The target is the KEOPS complex Pcc1-like subunit from a Candidatus Bathyarchaeota archaeon.

Target sequence: MSTKELRKITVEIPFKNEDTALIIYKSILPEITNKKSRRNQVKAKIKNNKIILAFYSRKTTMIRALCNSYIRWILSIVKVLEVLSQ

Starting nanobody, numbered sequentially along the chain: QVQLVESGGGLVQAGGSLRLSCAVSGRTAIIVIVGWFRQAPGKEREFVAGINLNIGRTYVADSAKGRFTISRDNAKNSVYLQMDSLKPEDTALYYCAASPTVDSRGLVDEDDFAYWGQGTQVTVSS

This is the structural model for those sequences.
Amino acid sequence: MSTKELRKITVEIPFKNEDTALIIYKSILPEITNKKSRRNQVKAKIKNNKIILAFYSRKTTMIRALCNSYIRWILSIVKVLEVLSQ
Amino acid sequence: QVQLVESGGGLVQAGGSLRLSCAVSGRTAIIVIVGWFRQAPGKEREFVAGINLNIGRTYVADSAKGRFTISRDNAKNSVYLQMDSLKPEDTALYYCAASPTVDSRGLVDEDDFAYWGQGTQVTVSS
């Protein structure tokens, strides 16, 4: 129906197993639903051992910043999980 | 794999009440949103109410505001739709649906609901 003016990038992040993916997914959910006053949007889905993130913004530089922010955050959680399992 | 089973539908007089239940089973941990939709004969399926299981926020369509309440029972993996002050125009097949997807609103569009129940009939007579 309507044409979206937002640009979109989809990122699929695979994890070692489904349990790891689920733990990471649950950890990032609160940030995804955090109130935003701007046009930046994030959609998240879990499927098997993957988390699928879609980033929407009018500007490619904003999409890159959003994406990098989430990837860095997810990597931090992964590192914590590695330490706790040792 | 997630299964949804609706119950609680039936025949009720206008002004009456019904409580629909949606039992969610299988890999329930991946589900973020549970919603209720309805479809009356000759009409498109429409959103009725939804709940984000992670933040507890509820959403109710304008046509149902003040009359319908959505809630959950964490222990039973169940979501309920309490329907009060029922009208003949509420007559429809009611579907429970679940989503492993979430967007920045804390909800998703109908197309993102990946799992659907078979539906339970609600008929409101005058």
């Amino acid at each position: 129906m309507s044409t979206k003016e937002l640009r979109k990038i989809t990122v699929e992040i695979p994890f070692k197993n489904e349990d790891t993916a689920l733990i990471i997914y649950k950890s990032i959910l609160p940030e995804i639903t955090n109130k935003k006053s701007r046009r930046n949007q994030v959609k998240a889905k879990i499927k098997n051992n993957k988390i699928i993130l879609a980033f929407y913004s009018r500007k490619t530089t904003m999409i890159r910043a959003l994406c990098n922010s989430y990837i860095r955050w997810i990597l931090s959680i992964v590192k914590v999980l590695e330490v706790l399992s040792q | 794999q997630v299964q949804l089973v609706e119950s609680g539908g039936g025949l009720v007089q206008a002004g009456g009440s019904l409580r629909l239940s949606c039992a969610v089973s299988g890999r329930t941990a991946i589900i973020v949103i549970v919603g209720w939709f309805r479809q009356a004969p000759g009409k498109e399926r429409e959103f009725v109410a939804g709940i984000n299981l992670n933040i507890g926020r509820t959403y109710v369509a304008d046509s149902a505001k003040g009359r319908f309440t959505i809630s959950r029972d964490n222990a039973k993996n169940s979501v309920y739709l309490q329907m009060d002050s029922l009208k003949p125009e509420d007559t429809a097949l009611y579907y429970c649906a679940a989503s492993p997807t979430v967007d920045s609103r804390g909800l998703v569009d109908e197309d993102d609901f990946a799992y659907w129940g078979q539906g339970t009939q609600v008929t409101v007579s005058s």

Every structure and effect described here came from computational prediction, and none was measured.

## Trial 1: S104I

S104I, in the nanobody's CDR3, came out far behind the starting design in the prediction. The serine had rested against target Q41 and paired its backbone with that of V42, on a target strand, with a further hydrogen bond to the V42 backbone. With isoleucine, the complex could not be modelled reliably. The site probably needed serine's small size, its hydroxyl, or both.

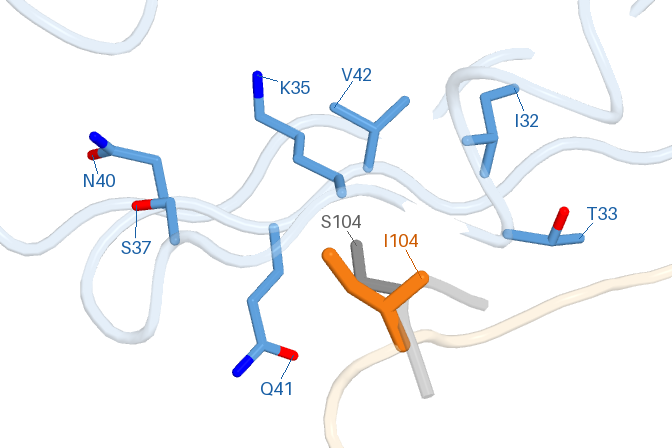
S104I near target N40, Q41 and V42, with the old side chain gray, the new one orange and target residues blue. The close-ups each come from a single predicted structure, whose polar contacts are dashed; the discussion ignores those that don't recur across predictions.

## Trial 2: I30Y/V32A/D112G

I30Y/V32A/D112G was predicted to be very harmful, leaving no dependable binding arrangement. In CDR1, I30 had contacted target I46, and V32 had lain against target Y25 and L29. In CDR3, D112 had formed a salt bridge with target K43. Hydrophobic fit and charge pairing changed together, so no single swap could be blamed.

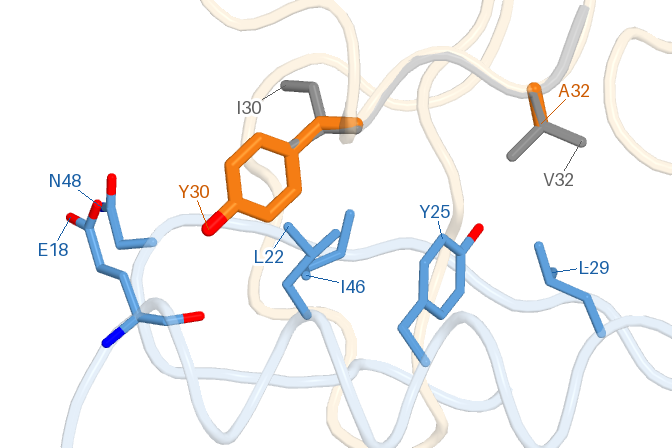
I30Y/V32A laid onto the earlier pose, near target Y25, L29 and I46.

## Trial 3: R27T/A29M/I31D

The CDR1 swaps R27T/A29M/I31D fell far behind in the prediction, and the nanobody's placement became uncertain. R27 had made a salt bridge with target E18, while I31 had only grazed target K26. A29 had sat against target L22, with a backbone hydrogen bond to K26. Methionine may have crowded that helix face, but it was never tested alone.

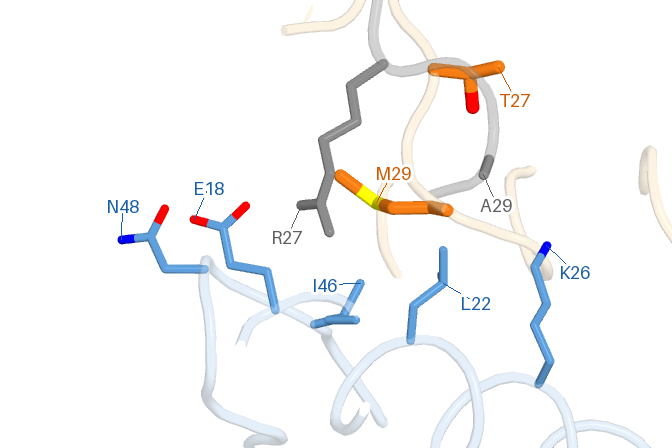
R27T/A29M laid onto the earlier pose, near target E18, L22 and K26.

## Trial 4: V102L/S104L/D112Y

The prediction put V102L/S104L/D112Y far behind, without a credible docked structure. V102 had touched target I32 and shared a backbone hydrogen bond with target A44. Both V102 and S104 thus gained bulk where the two backbones met, and D112 lost the charge that paired with target K43. Any of these could have mattered.

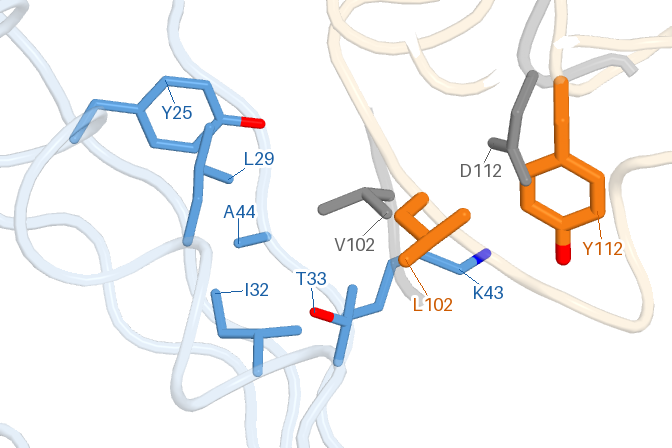
V102L/D112Y laid onto the earlier pose, near target I32, K43 and A44.

## Trial 5: I30E/I31T/S104D

I30E/I31T/S104D was predicted to do serious harm, and no trustworthy complex emerged. It put a charge where I30 had met the hydrophobic target I46, and another where S104 had bonded to the target V42 backbone. Burying a carboxylate is costly, which may explain the result, though the swaps were not separated.

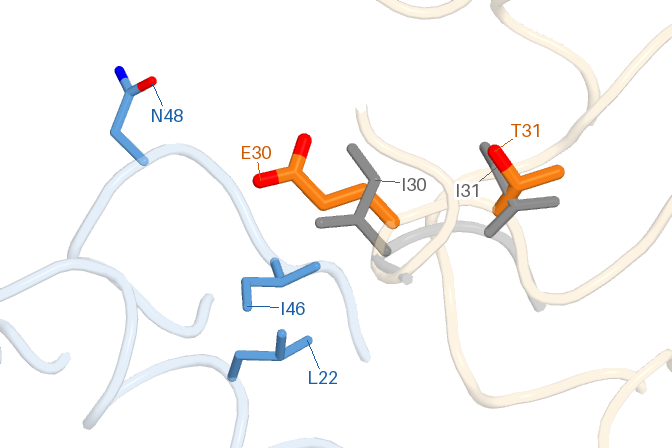
I30E/I31T laid onto the earlier pose, near target L22, I46 and N48.

## Trial 6: A29S/T101I/D103S

A29S/T101I/D103S came out about level in the prediction and was not carried forward. S29 kept the backbone hydrogen bond to target K26 but lost the L22 contact. I101 lay against target K43 and K45, as threonine had, while S103 traded contact with K43 for a hydrogen bond to target Q41. The nanobody's V102 also gained contacts with target Y25, L29 and A44, so gains and losses may have cancelled.

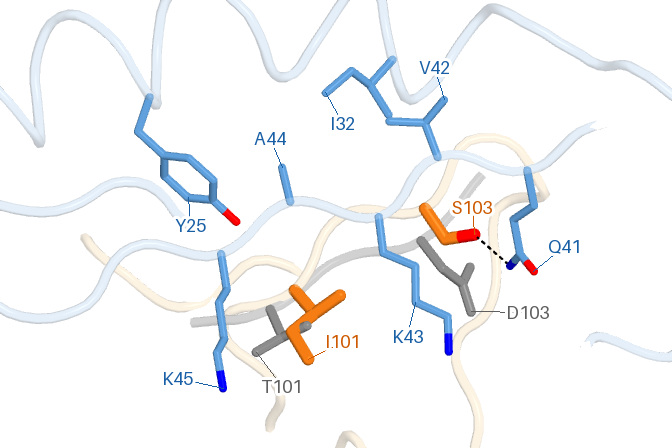
T101I/D103S near target Q41, K43 and K45.

## Trial 7: T101N

On its own, T101N was predicted to be very harmful. Asparagine still touched target K45 but no longer K43. The damage spread through the nanobody: I30 lost target I46, V32 lost Y25, and D112 lost its salt bridge to K43. Threonine and isoleucine both branch at the beta carbon, which favors an extended backbone, so that shape may have helped hold CDR3 along the target strand.

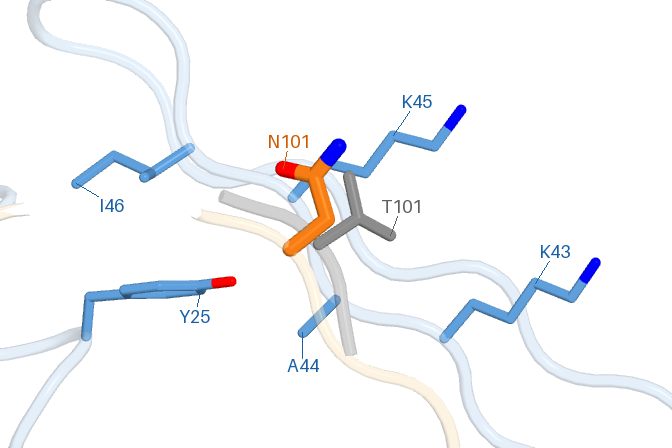
T101N near target Y25, K43 and K45.

## Trial 8: I55L

In CDR2, I55L was predicted to be harmless, with no real gain, and was not kept. Leucine rested against target T33 just as isoleucine had, suggesting that this contact did not depend on exact side-chain shape.

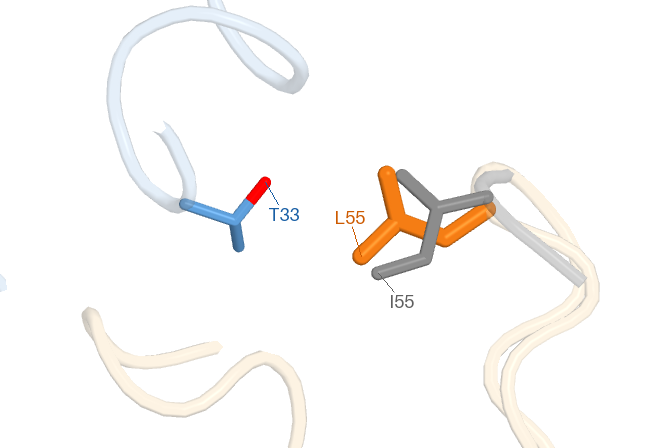
I55L beside target T33.

## Trial 9: S104R

S104R finished far behind in the prediction. Serine's hydrogen bonds to target V42 disappeared, and arginine merely brushed the target at I32 to K35, S37 and N40 to V42. Together with S104I, this suggested that the site had little room for a large side chain, whether charged or hydrophobic.

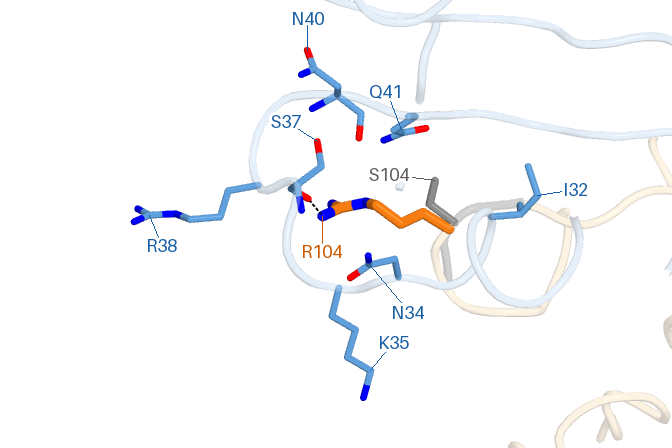
S104R near target I32, K35, N40 and Q41.

## Trial 10: V102T

Although it barely changed side-chain size, V102T was predicted to be severely harmful. Valine had contacted target I32 beside its backbone bond to A44, whereas the threonine variant could not be placed with confidence. Exchanging a methyl for a hydroxyl probably put a polar group in a hydrophobic spot with no bonding partner.

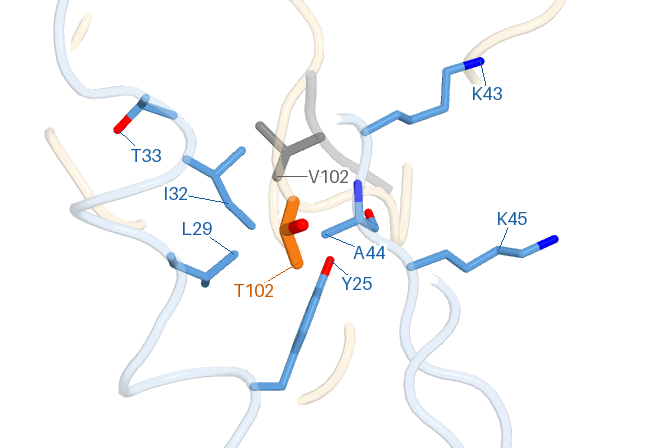
V102T laid onto the earlier pose, near target Y25, L29, I32 and A44.

## Trial 11: V32Y

V32Y left the prediction essentially unchanged and was set aside. Tyrosine kept valine's contacts with target Y25 and L29. Elsewhere on the nanobody, N54 lost target L29, V102 gained it, and D103 picked up contact and a hydrogen bond with target Q41. Position 32 apparently had room for an aromatic ring.

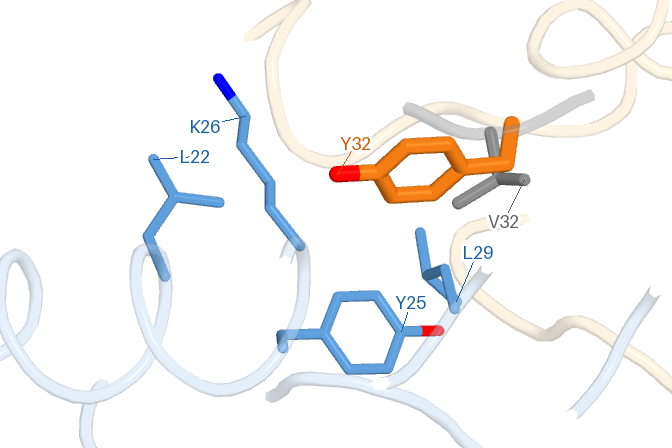
V32Y near target Y25, K26 and L29.

## Trial 12: D112G

Taken alone, D112G came out behind in the prediction, though less severely than the trial 2 combination. Glycine made no lasting target contact, so the salt bridge to K43 was gone. The nanobody's T101 also lost target K43, and N54 lost L29. New contacts from V102 to target L29 and A44, and from D103 to Q41, did not compensate. The charge pair was probably useful, although glycine may also have loosened the loop.

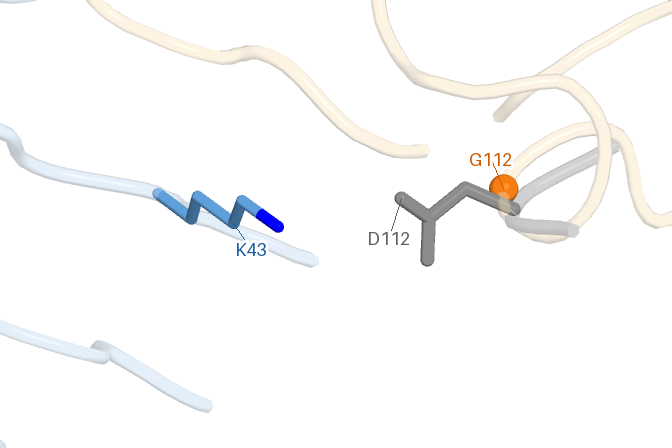
D112G beside target K43.

## Trial 13: A29Y/I30Y/T101D

A29Y/I30Y/T101D trailed by a wide margin in the prediction, with no reliable fit to the target. Large rings replaced the side chains that had touched target L22 and I46. Aspartate at 101 might have seemed suited to target K43 and K45, but like asparagine it lacks beta branching. The individual effects remained unresolved.

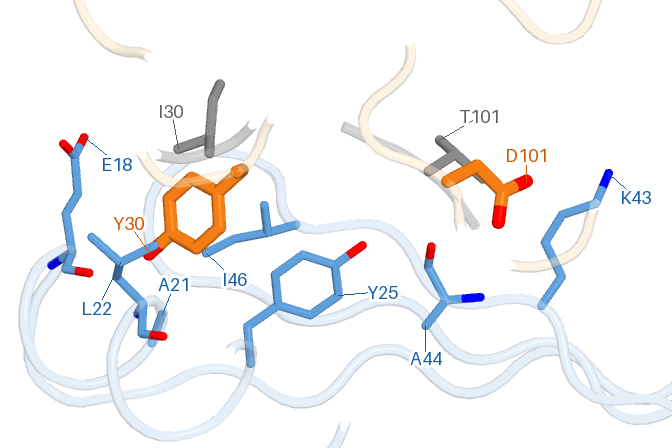
I30Y/T101D laid onto the earlier pose, near target L22, K43 and I46.

## Trial 14: R27I

R27I was predicted to be harmless but no better, so the starting design remained the current lead. Isoleucine lost the salt bridge to target E18 and found no stable replacement. The nanobody's V102 gained target L29, T33 and A44, while N54 lost L29 and T101 lost K43. Unlike the K43 salt bridge, the one to E18 appeared dispensable.

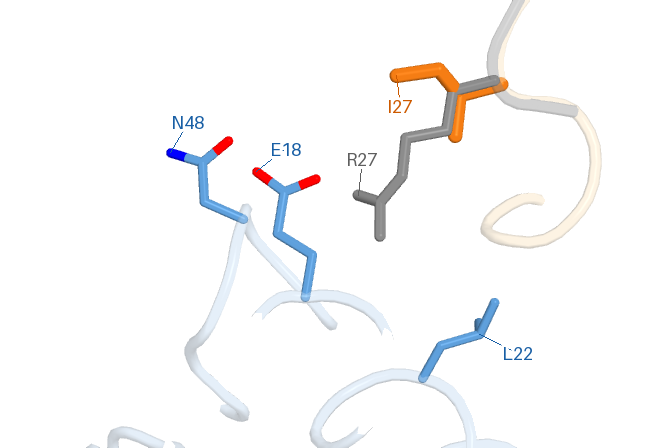
R27I near target E18, L22 and N48.

## Trial 15: I30F/V102W/D112Y

I30F/V102W/D112Y was predicted to be highly harmful, and the modelled complex became unreliable. Aromatic rings replaced the aliphatic side chains facing target I46 and I32, as well as the acidic partner of K43. Crowding and lost charge pairing were both plausible causes.

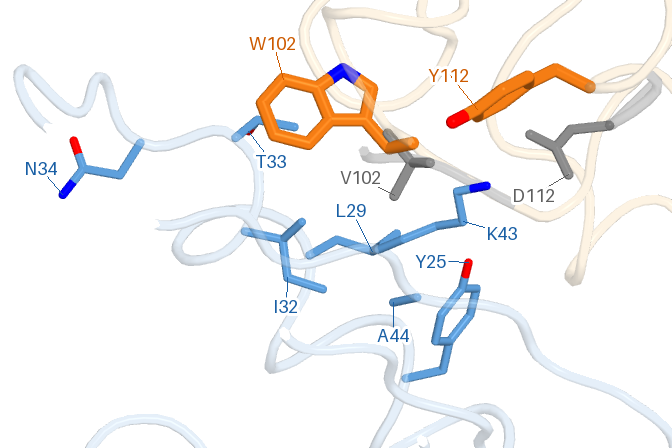
V102W/D112Y laid onto the earlier pose, near target L29, I32 and K43.

## Trial 16: N54H

The CDR2 swap N54H came out ahead in the prediction and became the current lead. Histidine touched target L29, as asparagine had, and its ring may have offered a better surface for the leucine. The nanobody's V102 gained target L29 and A44, and D103 hydrogen-bonded to Q41. Those gains had also appeared with D112G, however, so the contacts did not fully explain the improvement.

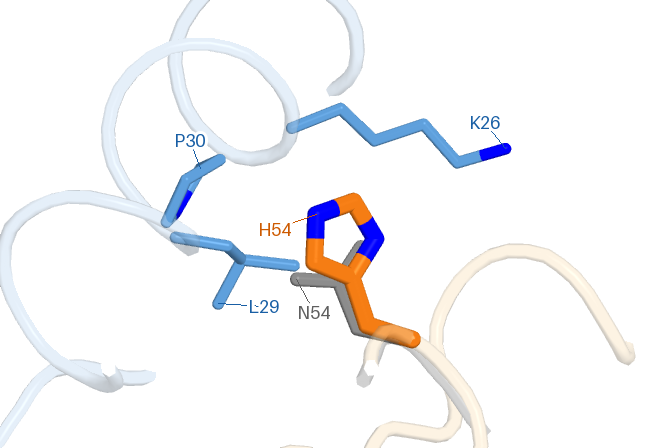
N54H near target K26, L29 and P30.

## Trial 17: I55D/T101V/A114D

Added on top of N54H, I55D/T101V/A114D was predicted to be helpful and was kept. D55 only skimmed target T33, where isoleucine had made firmer contact. V101 retained beta branching and touched target K45, though no longer K43. In CDR3, A114 had made no consistent contact, but D114 formed a salt bridge with K45. The nanobody's A29 also gained contact with target L22, and P100 with K45. The new charge pair was a plausible contributor, but no trial isolated it.

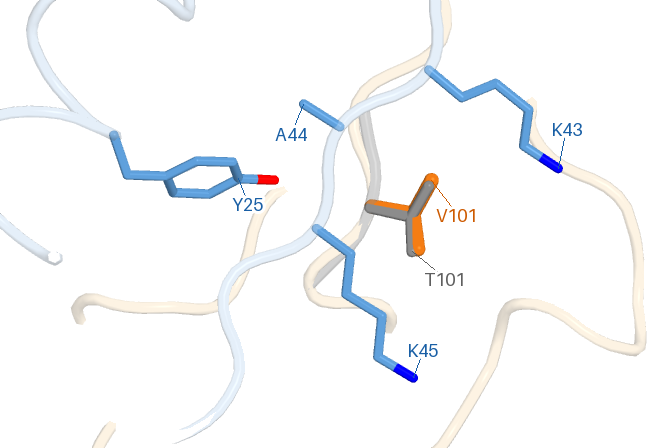
T101V near target Y25, K43, A44 and K45.

## The final design

The best design overall carried N54H/I55D/T101V/A114D. It came out far ahead of the start in the prediction, with a confidently modelled interface.

Final sequence: QVQLVESGGGLVQAGGSLRLSCAVSGRTAIIVIVGWFRQAPGKEREFVAGINLHDGRTYVADSAKGRFTISRDNAKNSVYLQMDSLKPEDTALYYCAASPVVDSRGLVDEDDFDYWGQGTQVTVSS

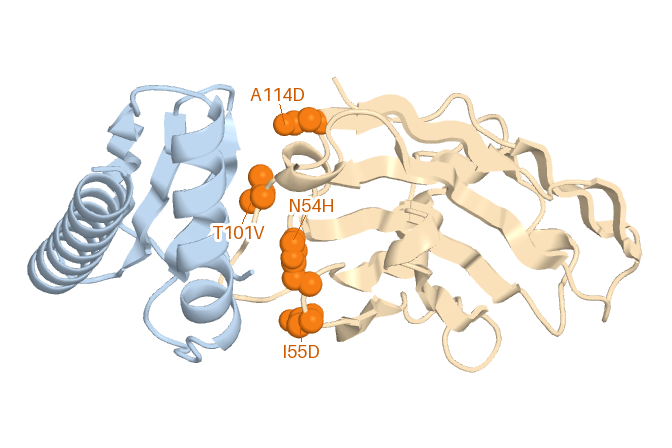
The final complex, with the target pale blue, the nanobody pale orange and side chains that differ from the start as orange spheres.

The predictions favored a CDR3 that bonded to the target backbone at V42 and A44. On the nanobody, that meant a small serine at 104, a beta-branched residue at 101, and a hydrophobic valine at 102 against target Y25, L29, I32 and A44. They also favored acidic partners for the target strand's lysines: in the final model, D109 and D112 paired with K43, and D114 with K45.

In CDR1, A29, I30 and V32 supplied hydrophobic contacts to target L22, I46 and the Y25/L29 patch, respectively. Positions 27, 32 and 55 tolerated the single swaps tried. Histidine was preferred to asparagine at 54, although it made no firm contact in the final model.

The predictions argued against bulk at 104, a polar group at 102, asparagine at 101 and loss of the acid at 112. Large residues at 29, and aromatic or charged ones at 30, also looked risky, but they were only tested alongside other swaps.